Mutational analysis of an antibody Fv against a bacterial DUF2442 protein

The target was a bacterial DUF2442 domain-containing protein, or possibly a single domain of it, and the binder was an antibody Fv with a heavy chain (HC) and a light chain (LC).

Target sequence: MLRGQLPTSALAKSVAFDDSMMHVTLIDGRVISVPILWFPLLRDATSEQRKKYEIGGGGISLHWEDIDEDISVAGLMAGADMNSL

Starting design: VH: DVQLQESGPSLVKPSQTLSLTCSVTGDSITSFFWSWIRKFPGNRLEYMGYVSLKGRAYYNPSLKSRISITRDTSKNQYYLDLNSVTTEDTATYYCANRSLYYWGQGTLVTVSA VL: DIVLTQSPATLSVTPGNSVSLSCRASQSVGLYFHWYQQKSHESPRLLIKAASILASGIPSRFSGSGSGTDFTLSINSVETEDFGMYFCQQKKSYTKTFGGGTKLEIK

Backbone model:
Amino acid sequence: MLRGQLPTSALAKSVAFDDSMMHVTLIDGRVISVPILWFPLLRDATSEQRKKYEIGGGGISLHWEDIDEDISVAGLMAGADMNSL
Amino acid sequence: DVQLQESGPSLVKPSQTLSLTCSVTGDSITSFFWSWIRKFPGNRLEYMGYVSLKGRAYYNPSLKSRISITRDTSKNQYYLDLNSVTTEDTATYYCANRSLYYWGQGTLVTVSA
Amino acid sequence: DIVLTQSPATLSVTPGNSVSLSCRASQSVGLYFHWYQQKSHESPRLLIKAASILASGIPSRFSGSGSGTDFTLSINSVETEDFGMYFCQQKKSYTKTFGGGTKLEIK
Repeated sequence: MLRGQLPTSALAKSVAFDDSMMHVTLIDGRVISVPILWFPLLRDATSEQRKKYEIGGGGISLHWEDIDEDISVAGLMAGADMNSL
Repeated sequence: DVQLQESGPSLVKPSQTLSLTCSVTGDSITSFFWSWIRKFPGNRLEYMGYVSLKGRAYYNPSLKSRISITRDTSKNQYYLDLNSVTTEDTATYYCANRSLYYWGQGTLVTVSA
Repeated sequence: DIVLTQSPATLSVTPGNSVSLSCRASQSVGLYFHWYQQKSHESPRLLIKAASILASGIPSRFSGSGSGTDFTLSINSVETEDFGMYFCQQKKSYTKTFGGGTKLEIK
């Protein structure tokens, strides 16, 4: 579902946070910015926990082992309703 | 669609090692963390542990001396080894991703003499 | 370990009526909390994640509420396919734990 609805090559390179938003930089240079509130596990996490992420599948997914949060990059491209895995 | 399938023996003798394989299709196992869960007779569920994107494992402390979770990315499989089993290890074993959204169908393993 | 206590152990309901299932955690788990359904001879199925977010494909008659230590799963107008076991699960700790389950059965 999610993958078939989005542009190809949406691969994450890095993640950053400010006070209200999560910013995911893609390998192709685009930045996807989404409210942290969409992800209650990240909202309740400390700044240090938010920084400890891993990129899976060469950019397909984002993982925070310490808080057990896993996010699809294709899901972020589709919007809040599709990325709430 | 991601699909998970457990395989391995259905009967294991006490003191032996219980070894199970989870075969993953529909995605690379490098895209997720992967877990083992078991369900005892009487419906109690126990989280056993997971293997990370880079192959590091986390184990439930109650099992830490007996459990090993490993993977083979070339076969798209990950594995459970549980050493020194007793009849109390009789359970249905499930593979799943760490978020517990994708589950295998489960395999009953009976430990008896 | 964080202990999850589900109540009631068994809940009998006539299809069409609404029910609520309770789960209490021995310490705060914040929103690191999920609900699962398991029907006879099936694998567990994720219903609700992060206490209140409906999983993909789950009917809107299911809803979840709560945070911290007290959590509720509600089923509005129970259907015959809803009978089975319901488990709560916390993932605040690396060692995830499950509640003992509530059996939902026909009255």

The site comprised a helical patch (Pro40, Leu41, Arg43, Asp44), strand residues including Ile60, Ser61 and His63, an acidic stretch from Glu65 to Asp70, and the tail ending at Leu85. Binder residues are marked HC or LC and numbered sequentially along each chain, not by an antibody scheme; unmarked residues are the target's. All structures and effects were computed from models of the interface, and none was measured. Each step was compared with the baseline, the best design up to that point.

1. HC Arg98, which formed salt bridges with Asp68 and Asp70 and hydrogen bonds to the Trp64 and Glu65 backbone, was mutated to Pro. This was predicted to weaken binding, and no reliable pose emerged. Proline has no charge to offer the carboxylates and may also have distorted CDR-H3.

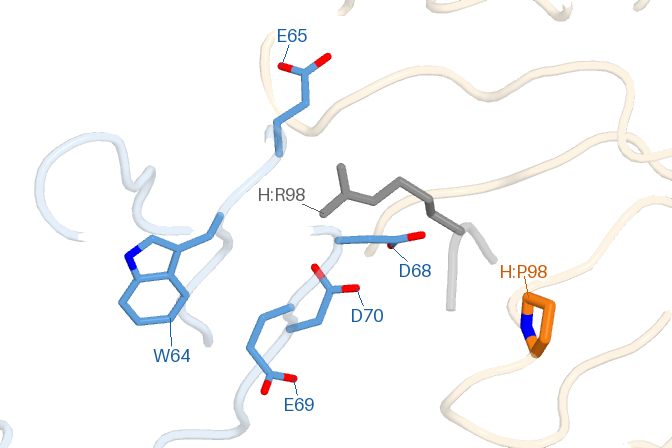
HC Arg98 to Pro, overlaid on the baseline pose near Glu65, Asp68 and Asp70, with the old side chain gray, the new one orange and target residues blue. Throughout, dashed lines are the polar contacts of just the one model drawn; the text counts only contacts that most of the models share.

2. HC Tyr50 to Met was combined with LC Leu31 to Phe and LC Tyr32 to Pro. HC Tyr50 had hydrogen-bonded to Glu65, LC Leu31 had grazed the helix, and LC Tyr32 had rested against Leu41 and Ile67. Computed binding went down, and the binder could not be placed with confidence. Losing either tyrosine might have been responsible.

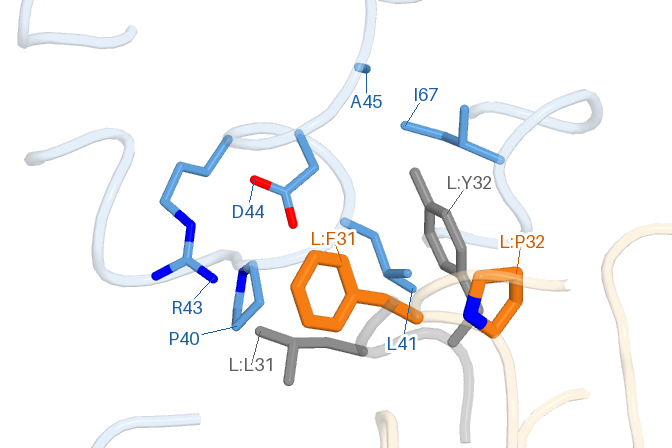
LC Leu31 to Phe and LC Tyr32 to Pro, with Pro40, Leu41 and Ile67.

3. HC Ser99, at the fringe of Asp68 and Asp70, was mutated to Asn. Predicted binding was essentially unchanged, so the mutation was not kept. The longer side chain lay against Asp70, but this neutral contact apparently added little.

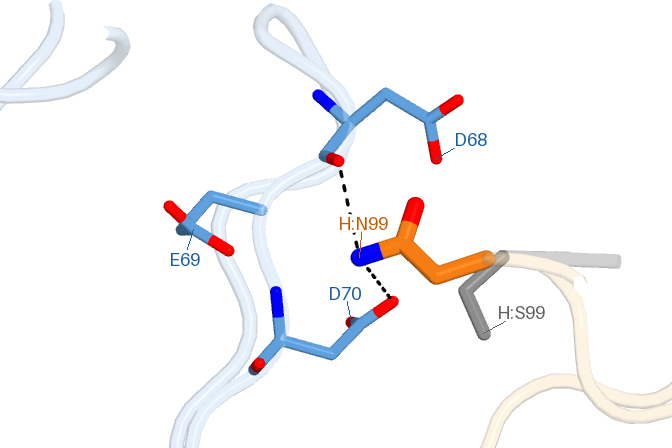
HC Ser99 to Asn, beside Asp68 and Asp70.

4. HC Phe33 to Gly, HC Arg98 to Pro and LC Ile53 to Leu altered residues that had contacted, respectively, His63 and Glu65, the acidic stretch, and Pro40. The set was expected to hurt binding and gave no dependable pose. The proline had done the same alone in step 1, so little could be learned about its companions.

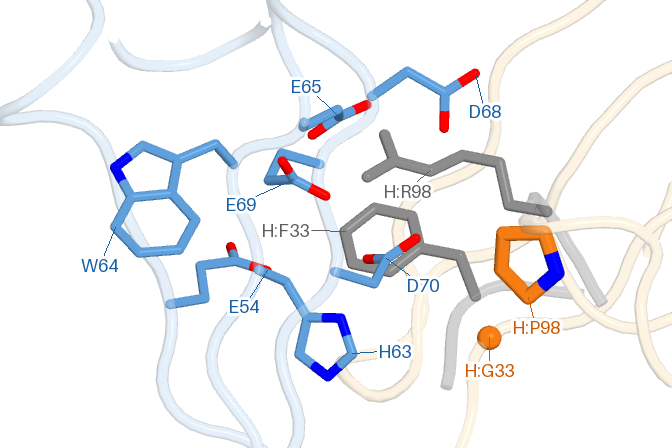
HC Arg98 to Pro and HC Phe33 to Gly, overlaid on the baseline pose near His63, Glu65 and Asp68.

5. HC Ser31 to Asn, HC Phe33 to Lys and LC Tyr32 to Pro came next. HC Ser31 had made backbone hydrogen bonds with Ser61 and His63, while the aromatic residues had covered His63, Glu65, Leu41 and Ile67. Binding was predicted to be impaired, with the pose left uncertain. The proline, shared with step 2, may have masked any benefit of lysine near the acids.

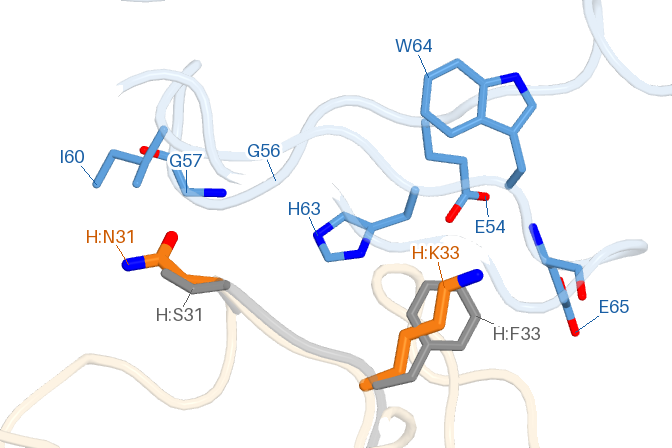
HC Phe33 to Lys and HC Ser31 to Asn, overlaid on the baseline pose near Ile60, His63 and Glu65.

6. HC Ser31 to Gln was tested with LC Tyr32 to Glu and LC Lys91 to Glu. The original residues had engaged Ser61 and His63, Leu41 and Ile67, and Asp68, respectively. Computed binding fell, again without a trustworthy pose. Trading the lysine's salt bridge for added negative charge near Asp68 plausibly caused repulsion.

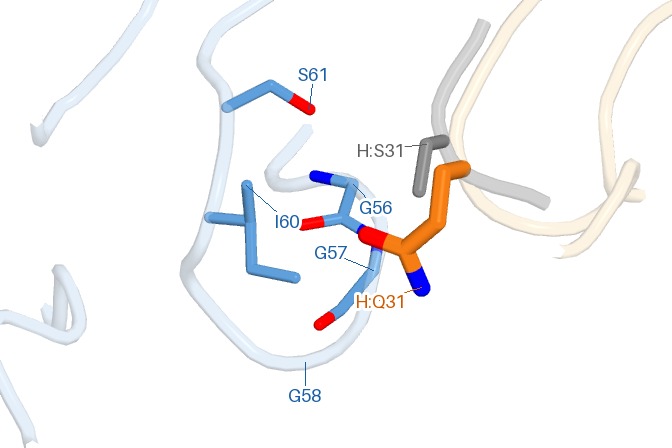
HC Ser31 to Gln, overlaid on the baseline pose near Gly57, Ile60 and Ser61.

7. HC Phe33 to Arg was joined by HC Ser99 to Asn and LC Leu54 to Phe. HC Phe33 had lain against His63 and Glu65, whereas the others had little or no contact. The combination was predicted to strengthen binding and became the baseline. HC Arg33 formed salt bridges with Glu65, Asp68 and Asp70, HC Asn99 hydrogen-bonded to Asp70, and LC Tyr32 to Asp44, although HC Arg56 and HC Arg98 released Glu65. Since the asparagine had been neutral alone and LC Phe54 made no stable contact, the new arginine was the likeliest contributor, though it was not isolated.

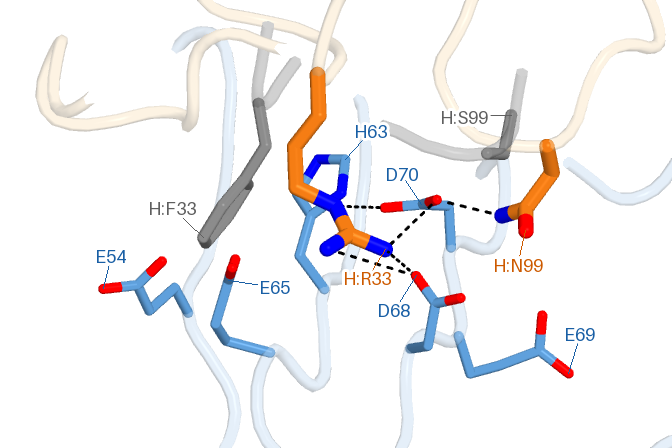
HC Phe33 to Arg and HC Ser99 to Asn, with Glu65, Asp68 and Asp70.

8. HC Ser31 to Gly, HC Arg33 to His and HC Tyr102 to Ala affected, in turn, the Ser61 and His63 contact, the new salt bridges and a residue outside the interface. These were expected to hurt binding badly, and no convincing pose remained. Histidine, shorter and mostly uncharged, probably could not replace arginine among the carboxylates.

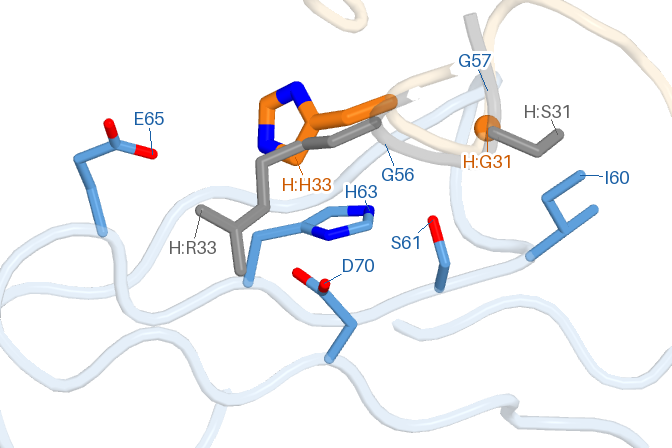
HC Ser31 to Gly and HC Arg33 to His, with Ser61, His63, Glu65 and Asp70.

9. HC Ser52, which only brushed Glu65, was mutated to Gly. Computed binding held roughly steady, and the baseline stood. The glycine made no lasting contact, HC Arg33 lost its bridge to Glu65, and HC Asn99 its hydrogen bond to Asp70, suggesting that these particular links were dispensable.

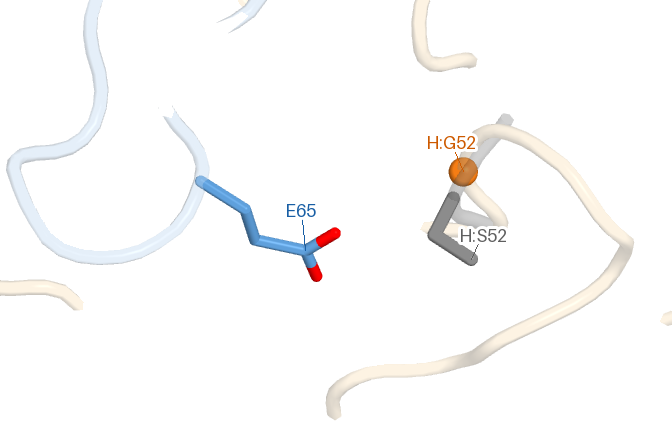
HC Ser52 to Gly, beside Glu65.

10. The mutations were HC Thr30 to Leu, HC Ser31 to Met, HC Asn97 to Gly and HC Tyr102 to Trp. The first two positions had made backbone hydrogen bonds with Gly57, Ser61 and His63; the others had no persistent contact. Predicted binding dropped sharply and the pose was unresolved. Bulky hydrophobic residues may have crowded the strand, or CDR-H3 may have changed shape.

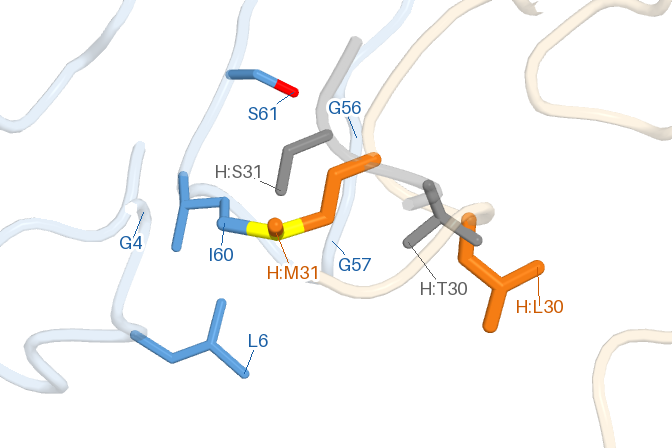
HC Ser31 to Met and HC Thr30 to Leu, with Gly57, Ile60 and Ser61.

11. LC Leu31, by then without a stable contact, was mutated to Asp. This was predicted to improve binding greatly and was carried forward. The aspartate met Pro40 and formed a salt bridge with Arg43, a basic residue in a largely acidic site, which probably anchored the light chain. Elsewhere, HC Asp27 reached Ile60 and LC Lys91 paired with Glu69, while LC Lys96 let go of Asp68.

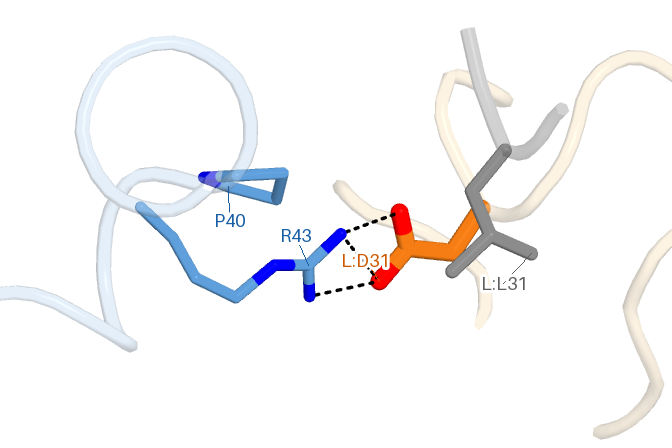
LC Leu31 to Asp, with Pro40 and Arg43.

12. HC Phe32, which rested on Ser61, was mutated to Arg. Computed binding went down. The arginine only skimmed His63 and Ser72, and the new Ile60 and Glu69 contacts disappeared. Positive charge seemed a poor exchange for aromatic packing where it found no acidic partner.

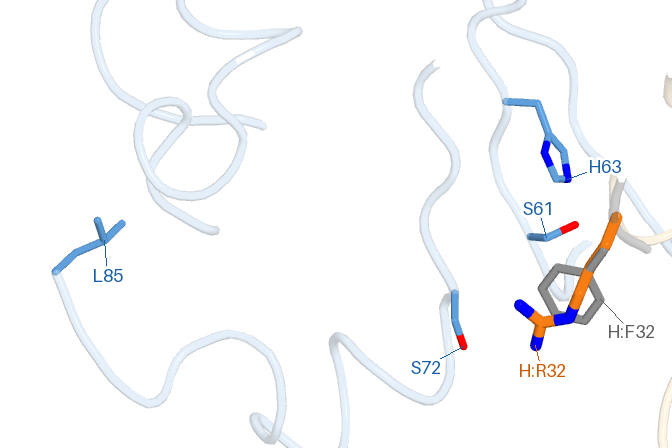
HC Phe32 to Arg, with Ser61, His63 and Ser72.

13. HC Tyr50 to Lys, HC Asn97 to Ile and LC Lys91 to His were introduced together. HC Tyr50 had hydrogen-bonded to Glu65, HC Asn97 lay off the interface, and LC Lys91 had contacted Leu41 and Glu69. They were predicted to impair binding. HC Lys50 bridged Glu65 and Asp68 and LC His91 still touched Leu41, but links to Glu69, Gly57, Ile60 and the Asp70 backbone were lost. Extra salt bridges apparently did not offset the other changes.

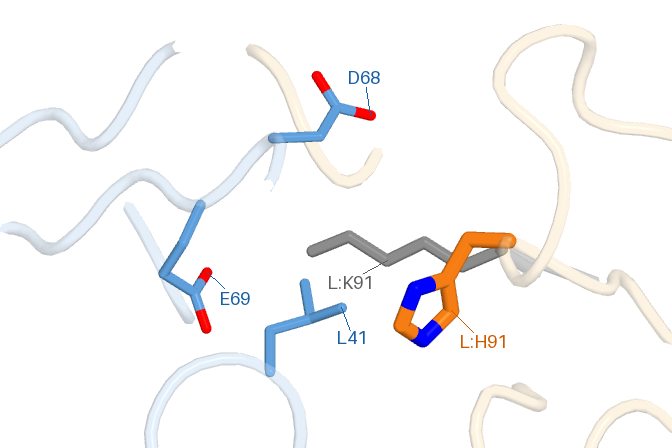
LC Lys91 to His, with Leu41, Asp68 and Glu69.

14. HC Ser52 to Asn, HC Arg98 to Asp and LC Ala55 to Val replaced the arginine paired with Asp68 and residues just grazing Glu65 and Asp81. A large loss of binding was predicted. HC Asp98 sat close to Asp68 and Asp70, while the other new residues stayed peripheral, making charge repulsion the most plausible cause.

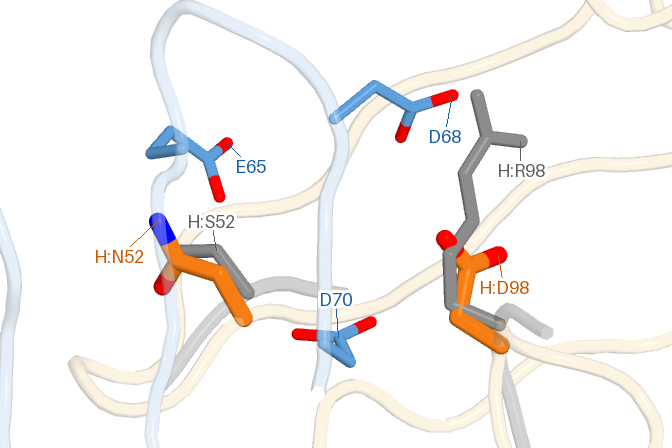
HC Arg98 to Asp and HC Ser52 to Asn, with Glu65, Asp68 and Asp70.

15. LC Ile53, no longer in steady contact with the target, was mutated to Phe. Predicted binding hardly moved, and the isoleucine was retained. The ring reached Met82, but this added packing seemed to matter little.

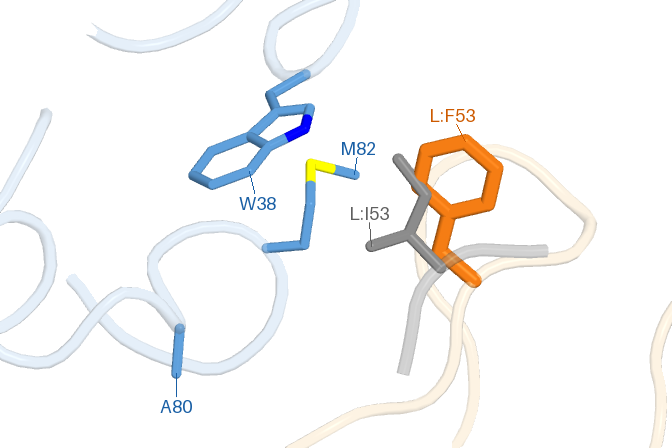
LC Ile53 to Phe, with Trp38, Ala80 and Met82.

16. HC Arg33 to Phe and LC Phe54 to Leu restored starting residues, alongside HC Leu53 to Tyr. The outgoing residues had bridged the acidic stretch, grazed Asp81 and touched His63, respectively. Computed binding fell steeply. HC Phe33 lay against His63 and Asp70, and HC Tyr53 gained a hydrogen bond to Glu54, but neither appeared to compensate for the arginine's salt bridges.

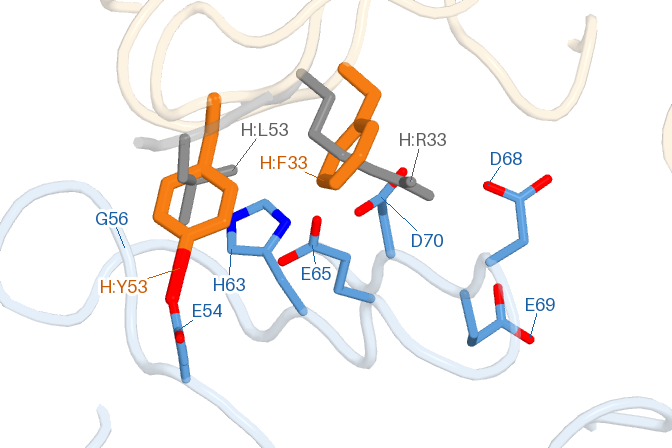
HC Arg33 to Phe and HC Leu53 to Tyr, with Glu54, His63, Glu65, Asp68 and Asp70.

17. HC Arg33 to Glu was combined with HC Lys54 to Asn and LC Lys49 to Tyr. The arginine had paired with the acidic stretch, HC Lys54 had skirted Glu54, and LC Lys49 had contacted Ser84. The variant was predicted to weaken binding severely and had no credible pose. A glutamate facing Glu65, Asp68 and Asp70 was probably repelled.

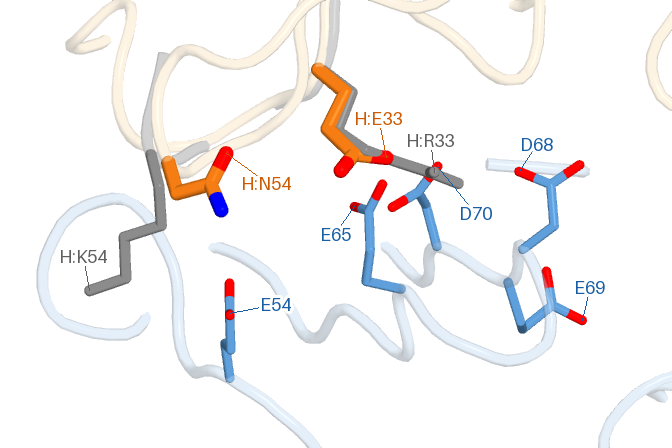
HC Arg33 to Glu and HC Lys54 to Asn, overlaid on the baseline pose near Glu54, Glu65, Asp68 and Asp70.

18. HC Ser31 to Asp, HC Asn99 to Arg, HC Tyr101 to Asp and LC Ile53 to Phe were made together. HC Ser31 had contacted Ile60, Ser61 and His63, HC Asn99 the Asp70 backbone and Leu85, and HC Tyr101 also Leu85; LC Ile53 was unengaged. The set was expected to help binding and was adopted. HC Arg99 kept the backbone bond and added a salt bridge to Asp81, while LC Phe53 covered Leu85 as HC Asp101 left the interface. HC Asp31 retained Ile60 and Ser61. The new bridge may have contributed, but the gain could not be assigned to one mutation.

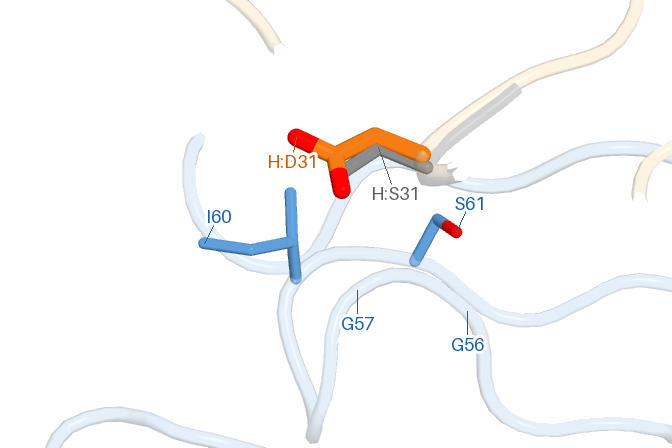
HC Ser31 to Asp, with Gly57, Ile60 and Ser61.

The best design overall was that of step 18, which also carried HC Arg33 and LC Phe54 from step 7 and LC Asp31 from step 11. Its interface was modelled confidently, and it was predicted to bind far better than the start.

Final design: VH: DVQLQESGPSLVKPSQTLSLTCSVTGDSITDFRWSWIRKFPGNRLEYMGYVSLKGRAYYNPSLKSRISITRDTSKNQYYLDLNSVTTEDTATYYCANRRLDYWGQGTLVTVSA VL: DIVLTQSPATLSVTPGNSVSLSCRASQSVGDYFHWYQQKSHESPRLLIKAASFFASGIPSRFSGSGSGTDFTLSINSVETEDFGMYFCQQKKSYTKTFGGGTKLEIK

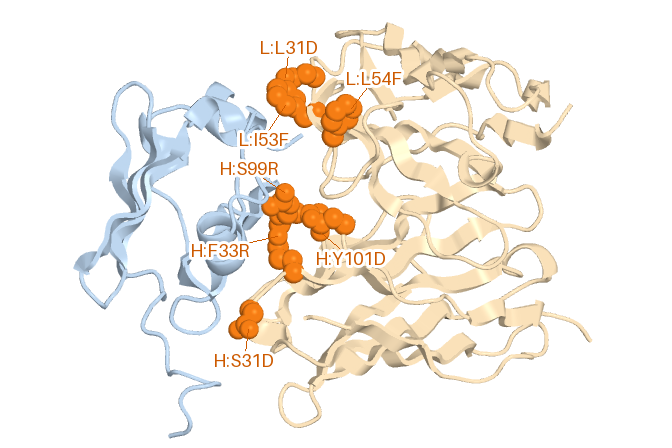
The final complex, with the target pale blue, the binder pale orange and side chains differing from the start as orange spheres.

Overall, the predictions favored charges matched to their immediate neighbors. Arginines at HC 33 and HC 98 engaged the Glu65, Asp68 and Asp70 cluster, supported by LC Lys96, and another at HC 99 reached Asp81. Aspartate at LC 31, opposite Arg43, gave the clearest single gain despite the nearness of Asp44. Around these charges, aromatic residues supplied packing and hydrogen bonds: HC Phe32 on Ile60, Ser61 and Ser72, LC Tyr32 on the helix, and HC Tyr50 and LC Tyr94 at Glu65 and Asp66. The predictions argued against acids facing the acidic stretch, loss of the arginines at HC 33 or HC 98, and arginine without a partner at HC 32. Proline was disfavored at HC 98 and, less certainly, at LC 32, where it was only tested in combination.